# Reading an Interface: A Small Protein Against the Sulfur Carrier ThiS

The target is ThiS, the bacterial thiamine biosynthesis protein, a small sulfur carrier whose work depends on its glycine-rich C-terminal tail. The binder is a minibinder of 87 residues. All structures here are models, and whether a mutation raises, lowers or preserves binding is likewise computed, not measured.

Target sequence: MSRGLQKRCKHVIKTLEEAAVTVTTNGKKIEVSGEISVSKLLEEAKVEMPEYVSVQLNDEMILRANFDTTLVKEGAVVEFLYYMGGGGRC

Starting binder sequence: GKIIEISPKVFRELLQIDKKARDSAKSEEDFHKKFREELKKLVKKYPDSPEFREILERLEKGDYNNLFMILTINADGKFVFKFYRLQ

Predicted starting complex, target first:
């Protein structure tokens, strides 16, 4: 019982200090430290071959030129995908 | 459409095939030709994969203008290759 209280205290402290943001990536929820750029999300999610990945944020394709300036916010739905054979490039 | 689970190694090989064809292509038609040529090599490397034979057969039937091919990761963390026809 006391162990559960310590977990709750640590969780609350973490939340207050970092303002964690929950993002869904390819159907899997992850927590990140606040609002981060798409570029930073690629790093934190350890996306394969990030130089070739296409990013869909809340059903909108994000141009690679905008990866550094586009922020991923609480509840964002992100899809990482790779178009092959010439289709669907951004 | 078709969804095919693939290994991380095959996932990377498919990405490299697309990059190689794209970087050397002189036109969209040349890109498709080069992409098919590289895919044939992959099929020979994995002769026991009916999935790769099916993909190549569809492309050789002239479906490359109506095919949409995507590599991604599903919710279970598996690498997948998807392809389907545009209407």
């Amino acid at each position: 019982m006391s162990r559960g209280l310590q977990k709750r205290c640590k969780h609350v402290i973490k939340t207050l200090e970092e303002a964690a943001v929950t993002v869904t990536t390819n159907g899997k929820k992850i927590e990140v430290s606040g609002e981060i750029s798409v570029s930073k999300l690629l790093e934190e999610a350890k996306v394969e071959m990030p130089e070739y990945v296409s990013v869909q944020l809340n059903d909108e394709m994000i141009l690679r030129a905008n990866f550094d300036t586009t922020l991923v916010k609480e509840g964002a739905v992100v899809e990482f995908l790779y178009y092959m054979g010439g289709g669907g490039r951004c | 459409g078709k969804i095919i689970e693939i290994s991380p190694k095959v996932f990377r090989e498919l990405l490299q095939i697309d990059k190689k064809a794209r970087d050397s292509a002189k036109s969209e038609e040349d890109f498709h030709k080069k992409f098919r040529e590289e895919l044939k090599k992959l099929v020979k490397k994995y002769p026991d994969s009916p999935e790769f034979r099916e993909i190549l057969e569809r492309l050789e039937k002239g479906d490359y203008n109506n095919l949409f091919m995507i590599l991604t990761i599903n919710a279970d963390g598996k690498f997948v290759f998807k392809f389907y026809r545009l209407q």

In the starting model, the binder lays one strand beside the target strand that runs from Phe80 to Tyr83. Binder Leu71 pairs backbone to backbone with target Tyr82, and binder Met69 does the same with target Met84. The binder's first helix crosses a patch formed by target Glu48, Met49, Tyr52, Tyr82 and Met84. There, binder Phe11 and Leu15 supply nonpolar contact, while binder Arg12 forms a salt bridge with target Glu48. The second helix brings binder Phe31 and Phe35 against the glycines at the start of the target's tail. This design is the first baseline; each round mutates the current baseline, and a mutation is kept only if the prediction improves.

## The Binding Strand and the First Helix

The first round takes a strand residue facing the target's tail. The phenylalanine 68 to glutamine variant shows improved binding to the target in the prediction, and it becomes the baseline. Phe68 rests against target Tyr83 and Gly87; Gln68 keeps Tyr83 but gives up Gly87. The contacts alone do not explain the gain, though they suggest that a large aromatic ring is not required here.

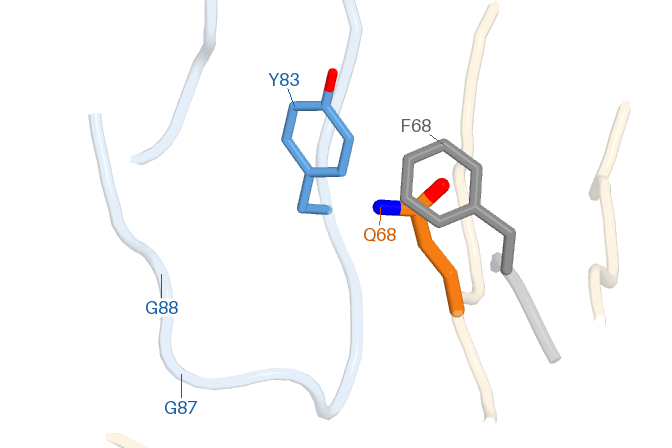
Phenylalanine 68 to glutamine, with the old side chain in gray, the new one in orange, and target Tyr83, Gly87 and Gly88 in blue. Each close-up shows one of several predicted models, with close polar atoms joined by dashes; only those that persist from model to model count as bonds in the text.

The next round combines three mutations. The model says that arginine 12 to tyrosine, leucine 71 to arginine and isoleucine 73 to leucine together greatly weaken the interface with the target, so the baseline stands. Before the change, Arg12 bridges to target Glu48, Leu71 sits against Tyr82 and Met84 while pairing with Tyr82, and Ile73 uses its backbone to hydrogen-bond target Asn26. The variant's placement is too uncertain to read new contacts from. A charged arginine among nonpolar neighbors at position 71 is a plausible problem, but the three effects cannot be separated.

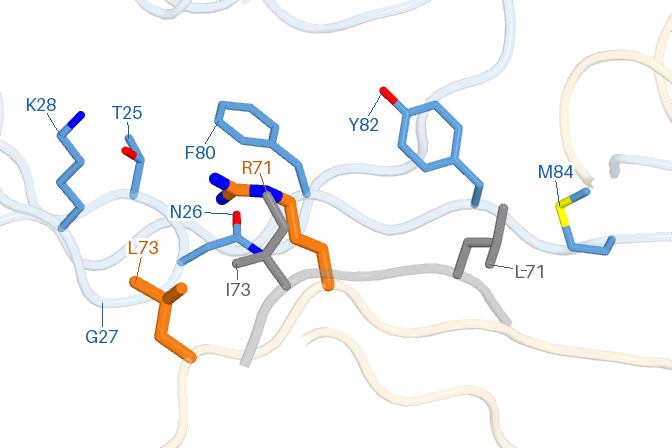
Leucine 71 to arginine and isoleucine 73 to leucine, laid onto the earlier design's pose, near target Asn26, Phe80, Tyr82 and Met84.

Attention then moves to the first helix. Taken on its own, phenylalanine 11 to glutamine appears to disfavor binding in the model, and it is not kept. Phe11 lies against the ring of target Tyr82; Gln11 loses that contact and only grazes target Glu48. Binder Phe81 gains contact with target Met84, without rescuing the result. The likely reason is the loss of an aromatic side chain beside Tyr82.

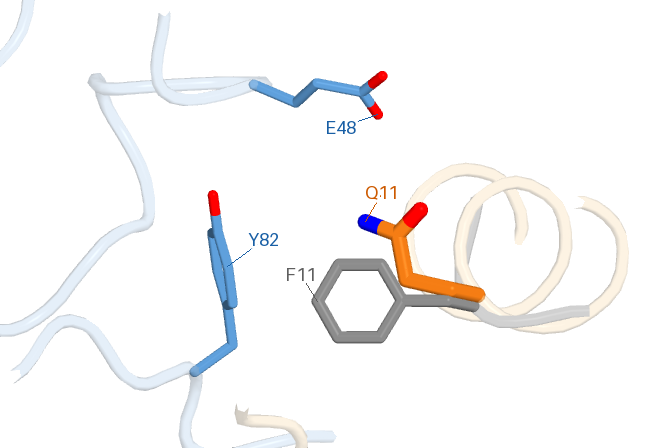
Phenylalanine 11 to glutamine, beside target Glu48 and Tyr82.

## The Glycine Tail and the Helix Flanks

Two helices change in the following round. Once proline 8 becomes arginine and phenylalanine 31 becomes tyrosine, the interaction with the target is predicted to be strengthened, and both mutations enter the baseline. Pro8 has no steady contact, whereas Arg8 forms a salt bridge with target Glu48. Phe31 touches target Gly85 and Gly86; Tyr31 keeps Gly85 and adds a side-chain hydrogen bond to its backbone. Elsewhere, binder Tyr64 pairs backbone to backbone with target Gly87, while binder Asp18 loses its hydrogen bond to Gly85. The new polar contacts may help, but credit cannot be divided between the two mutations.

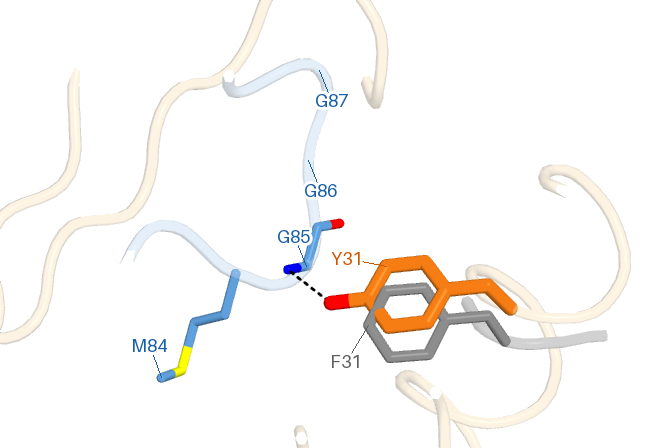
Phenylalanine 31 to tyrosine, next to target Met84, Gly85, Gly86 and Gly87.

Another second-helix residue comes next. For binding to the target, lysine 34 to isoleucine is predicted to be inconsequential, and the baseline keeps its lysine. Neither side chain makes a steady contact with the target, which fits the lack of effect. Exchanging a charged residue for a nonpolar one matters little to the interface when the position lies outside it.

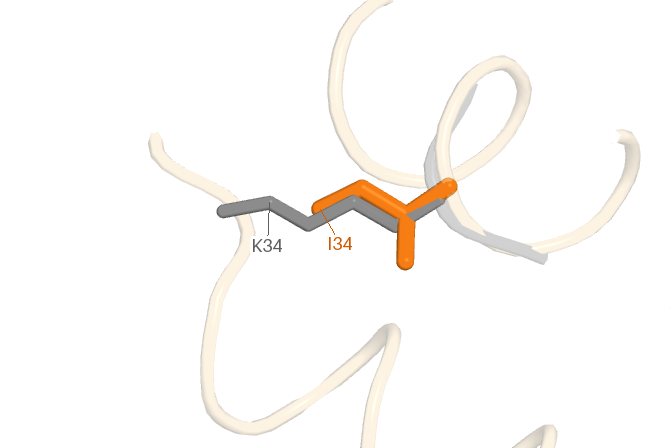
Lysine 34 to isoleucine, where no target residue is close enough to be drawn.

The round after this returns to the far end of the first helix. The arginine 22 to lysine variant shows essentially unchanged binding to the target in the prediction, so arginine stays. Arg22 lies against target Tyr52 and its side chain hydrogen-bonds the backbone of target Tyr83. Lys22 preserves both contacts and the positive charge, a reasonable explanation for the similar result.

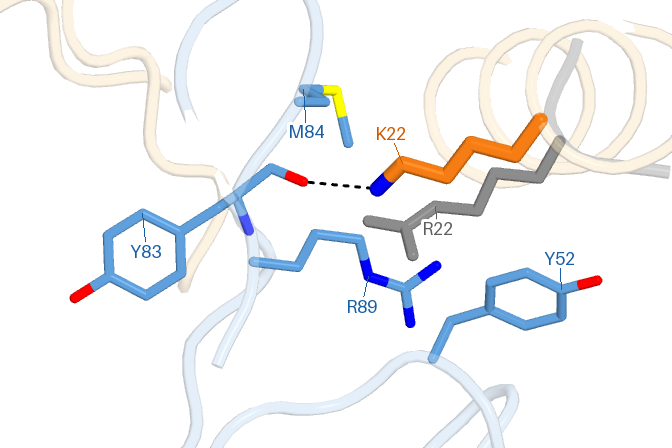
Arginine 22 to lysine, near target Tyr52, Tyr83, Met84 and Arg89.

## The Nonpolar Center

This round spans the first helix and the strand. The model says that glutamine 16 to phenylalanine, leucine 67 to lysine and leucine 71 to glutamate together severely weaken the interface with the target, and none is kept. Gln16 touches target Met49, but Phe16 finds no steady contact. Position 67 stays only lightly engaged with the tail. Glu71 loses the backbone pairing with target Tyr82 and the firm contact with Tyr82 and Met84. Nearby, binder Thr72 loses its hydrogen bonds to target Asn26 and the backbone of Phe80. A negative charge in a nonpolar site may contribute, though the combination isolates no single cause.

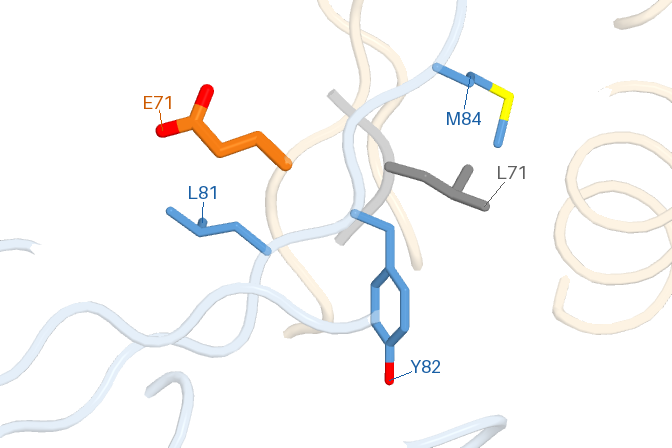
Leucine 71 to glutamate, facing target Leu81, Tyr82 and Met84.

Position 68 is then revisited. Taken on its own, glutamine 68 to leucine appears to be binding-neutral in the model, and glutamine remains in the baseline. Both side chains rest against target Tyr83, and Leu68 also reaches Gly88. Binder Tyr64 exchanges its backbone pairing with Gly87 for a side-chain hydrogen bond to the backbone of Gly86. The shared contact with Tyr83 suggests that this site accepts either a polar or a nonpolar side chain of moderate size.

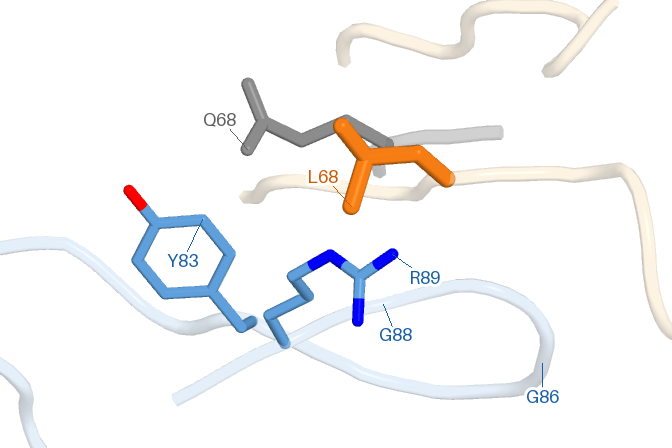
Glutamine 68 to leucine, near target Tyr83, Gly86, Gly88 and Arg89.

A pair of mutations now joins the helix center to the loop before the strand. Once leucine 15 becomes tyrosine and tyrosine 64 becomes leucine, the interaction with the target is predicted to be badly undermined, leaving the baseline as it was. Leu15 nestles against target Met49 and Tyr82; Tyr15 keeps Met49 but shifts from Tyr82 toward Tyr52 and Met84. Leu64 loses the loop's backbone pairing with target Gly87. Asp18 gains a salt bridge with target Arg89, yet the overall prediction is much poorer. The larger, more polar side chain at 15 may fit badly, but the change at 64 clouds that inference.

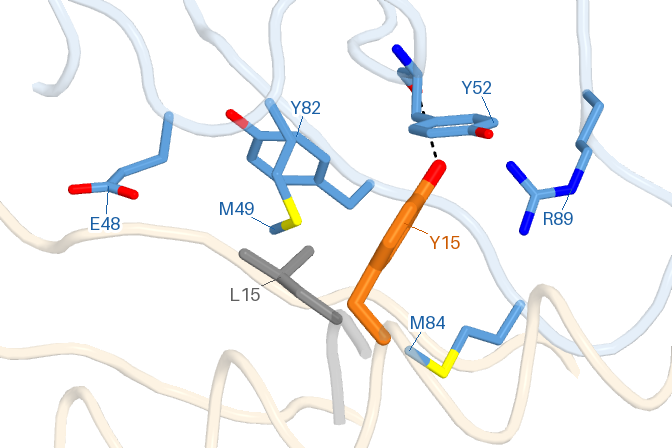
Leucine 15 to tyrosine, among target Glu48, Met49, Tyr52, Tyr82 and Met84.

The same helix position changes again, this time with a strand partner. For binding to the target, leucine 15 to lysine with phenylalanine 81 to methionine is predicted to be harmful, and the baseline is retained. Lys15 keeps contact with target Met49 and Tyr82 and even adds a salt bridge with Glu48. Met81, however, loses Phe81's contact with target Met84, and Tyr64 loses its pairing with Gly87. A charged group may suit this largely nonpolar spot poorly; the paired mutation leaves that unproven.

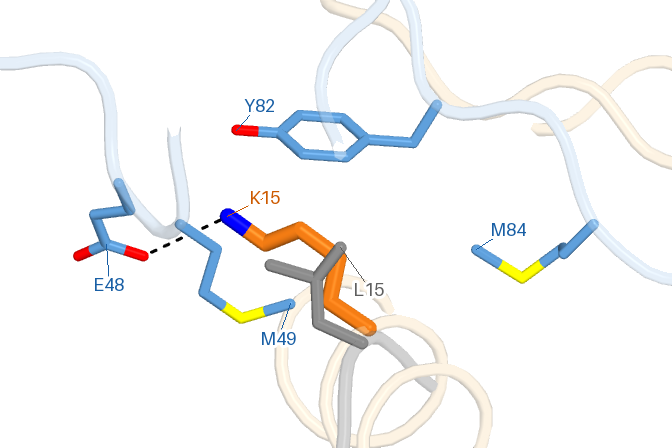
Leucine 15 to lysine, beside target Glu48, Met49, Tyr82 and Met84.

## Charge, Strand Pairing and the Loops

Three separated positions change together here. The variant carrying arginine 12 to tyrosine, methionine 69 to alanine and alanine 75 to leucine shows greatly reduced binding to the target in the prediction, and it is set aside. Tyr12 touches target Met49 instead of forming Arg12's salt bridge with Glu48. Ala69 loses both the backbone pairing with target Met84 and the side-chain contact with Met84 and Gly85. Position 75 makes only marginal contact before and none that is steady after. Lost charge pairing and lost nonpolar bulk are both plausible causes, and neither can be singled out.

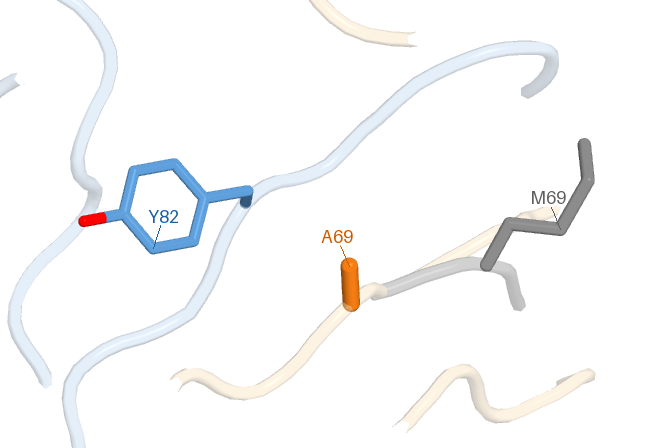
Methionine 69 to alanine, with the old binder laid onto the new pose near target Tyr82.

The following round keeps its focus on charge and the loop. The model says that arginine 12 to tyrosine, aspartate 23 to tyrosine and tyrosine 64 to glutamine together greatly weaken the interface with the target, so all three are dropped. Tyr12 again trades the Glu48 salt bridge for contact with Met49. Tyr23 loses Asp23's hydrogen bond to target Tyr52, and Gln64 loses the pairing with Gly87. Gln68 gains hydrogen bonds to the backbones of target Met84 and Gly87, but they do not offset the damage. Losing the positive charge opposite Glu48 is one possible contributor.

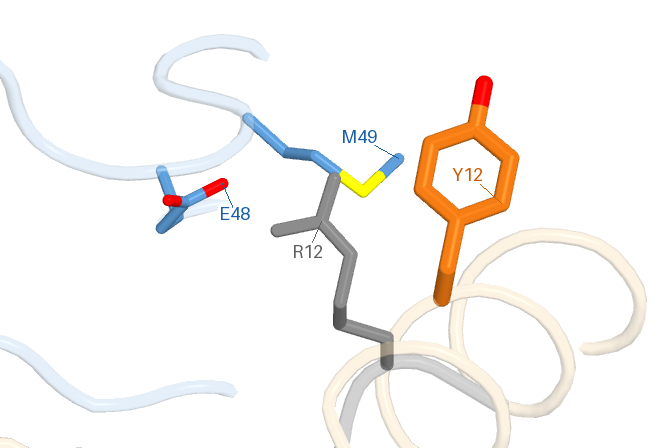
Arginine 12 to tyrosine, near target Glu48 and Met49.

Next come a third-helix residue, a strand residue and a loop residue. Taken together, leucine 59 to glutamine, methionine 69 to valine and alanine 75 to isoleucine appear to disfavor binding strongly in the model, and the baseline does not move. Gln59 gains a side-chain hydrogen bond to the backbone of target Gly85. Val69 keeps its backbone pairing and contact with Met84 but gives up Gly85, while Tyr64 loses its pairing with Gly87. These modest losses do not account for so large a decline.

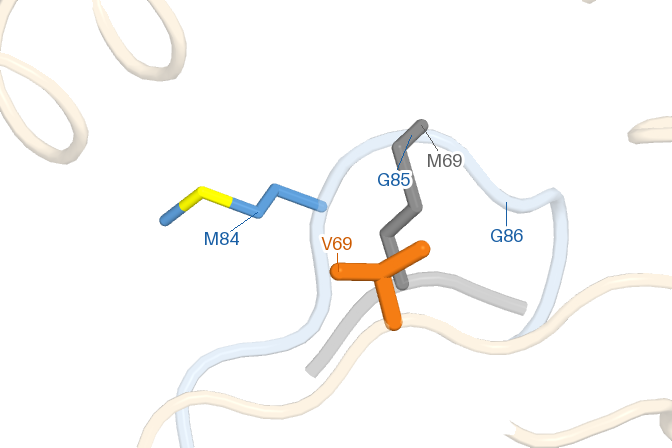
Methionine 69 to valine, facing target Met84, Gly85 and Gly86.

## The Aromatic Patch and the Helix Face

Three mutations near or along the first helix follow. Once isoleucine 6 becomes valine, aspartate 18 becomes asparagine and arginine 22 becomes isoleucine, the interaction with the target is predicted to be strengthened, and all three join the baseline. Position 6 has no steady contact either way. Asn18 keeps Asp18's contact with target Met84 without the charge. Ile22 keeps Tyr52 but loses the hydrogen bond to the backbone of Tyr83. Phe11 loosens its hold on Tyr82, while Gln68 gains Gly87. Less charge beside nonpolar and aromatic residues may help, though no mutation is isolated.

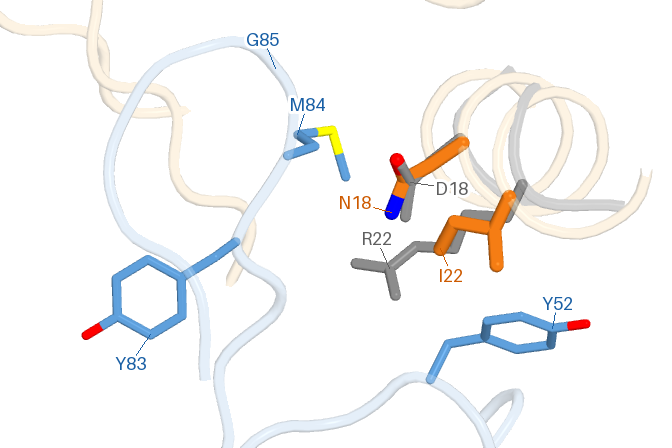
Aspartate 18 to asparagine and arginine 22 to isoleucine, near target Tyr52, Tyr83, Met84 and Gly85.

The helix center is then tested with a single substitution. For binding to the target, leucine 15 to phenylalanine is predicted to be very harmful, and leucine is kept. Phe15 still meets target Met49 and Tyr82 and adds Tyr52, but loses Glu48. Around it, Lys19 loses Met49 and Ile22 loses Tyr52, even as Phe11 gains several contacts. The larger ring probably crowds the site and disturbs its neighbors.

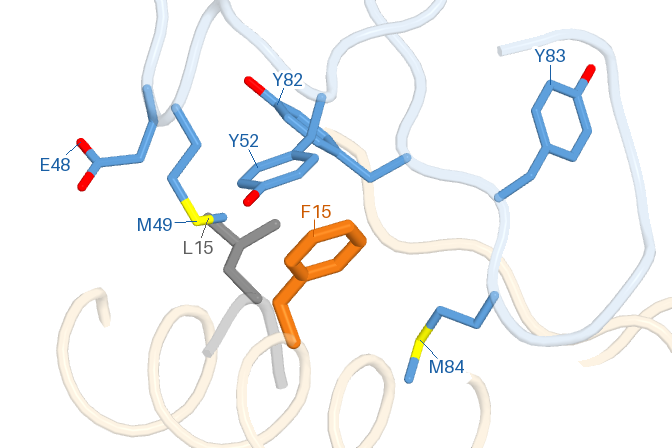
Leucine 15 to phenylalanine, among target Glu48, Met49, Tyr52, Tyr82 and Met84.

Position 11 returns with a different replacement. The phenylalanine 11 to leucine variant shows greatly reduced binding to the target in the prediction, so phenylalanine remains. In this baseline, Phe11 only brushes target Tyr82; Leu11 instead leans on Glu48. Tyr64 and Gln68 also lose their contacts with Gly85 and Gly87. An aromatic ring appears to suit this position better than a smaller nonpolar chain, although the modest direct contact does not explain the size of the loss.

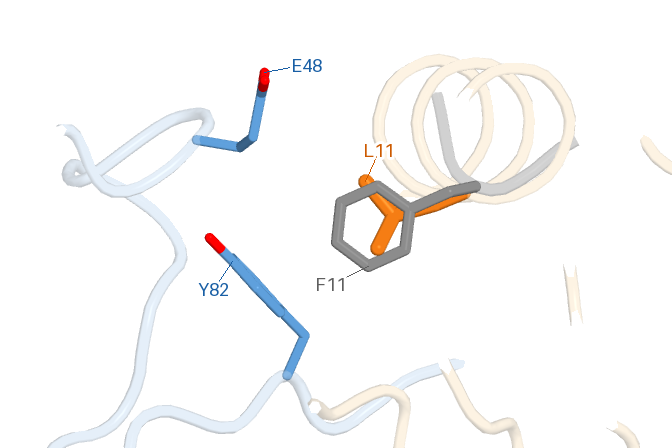
Phenylalanine 11 to leucine, beside target Glu48 and Tyr82.

The strand center receives one further substitution. The model says that leucine 71 to tryptophan greatly weakens the interface with the target, and the baseline is unchanged. Trp71 still touches target Tyr82, but loses Met84 and the backbone pairing with Tyr82. Thr72 also loses its hydrogen bond to Asn26. Tryptophan's bulk is a likely reason: it is nonpolar enough for the site, but much larger than leucine.

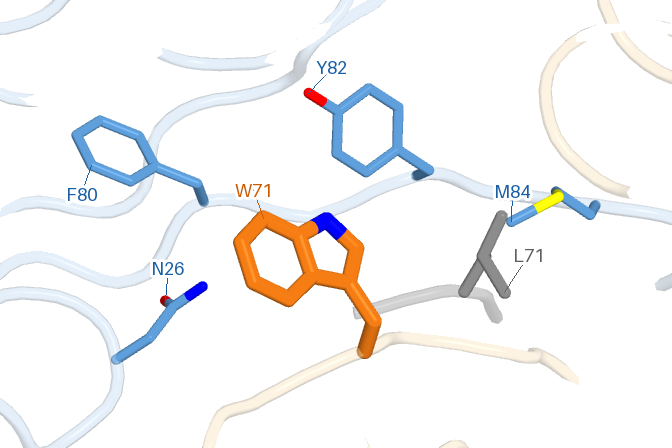
Leucine 71 to tryptophan, near target Asn26, Phe80, Tyr82 and Met84.

## The Assembled Interface

The best design is therefore the baseline set by the valine 6, asparagine 18 and isoleucine 22 round, which also carries arginine 8, tyrosine 31 and glutamine 68. It is predicted to bind far better than the starting design.

Best binder sequence: GKIIEVSRKVFRELLQINKKAIDSAKSEEDYHKKFREELKKLVKKYPDSPEFREILERLEKGDYNNLQMILTINADGKFVFKFYRLQ

Its modelled interface joins three regions. Arg8 and Arg12 both bridge to target Glu48, Leu15 fills the space by Met49 and Tyr82, and Tyr31 holds Gly85. The strand remains paired with the target through Leu67, Met69 and Leu71.

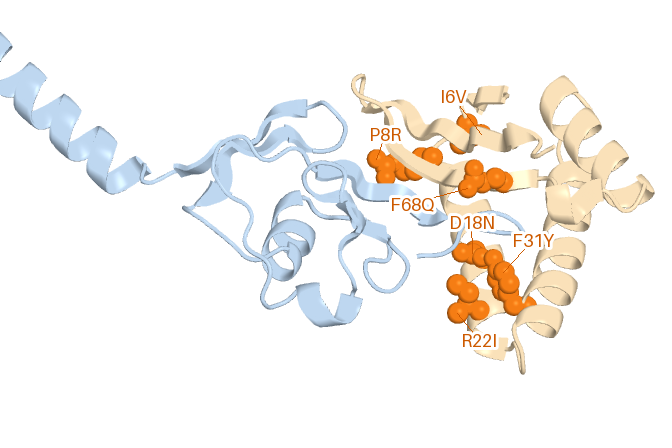
The whole complex, with the target in pale blue, the binder in pale orange, and the side chains that differ from the start as orange spheres.

## What This Target Wants from a Binder

The predictions favor a strand laid along target Phe80 to Met84, with a compact nonpolar residue at its center. Leucine at binder position 71 is the clearest case: tryptophan alone is strongly disfavored, and arginine and glutamate appear only in combinations that fail badly in the model. Methionine at 69 is also favored, but more tentatively, because alanine and valine were each tested alongside other changes.

On the first helix, the predictions favor leucine at 15 and phenylalanine at 11. Phenylalanine at 15 is too much of a good thing, while tyrosine and lysine there fare poorly in mixed rounds. At 11, neither glutamine nor leucine replaces the aromatic ring. Facing target Glu48, positive charge is the sensible choice: arginine at 12 is worth keeping, though tyrosine there was never tested alone, and arginine at 8 arrives in a favorable pair.

Near the glycine tail, tyrosine at 31 offers both contact and a hydrogen bond, with credit shared with arginine 8. Beside target Tyr52 and Met84, isoleucine at 22 and asparagine at 18 belong to a favorable trio, so their separate value is unknown. Position 68 is more forgiving, accepting glutamine or leucine, and position 34 is free of the interface.

What the predictions advise against is charge or excess bulk at the strand center, a larger ring at 15, and loss of the aromatic ring at 11. They also caution against judging a mutation by one new contact: an added salt bridge or hydrogen bond can accompany a weaker predicted interface when the surrounding fit is disturbed.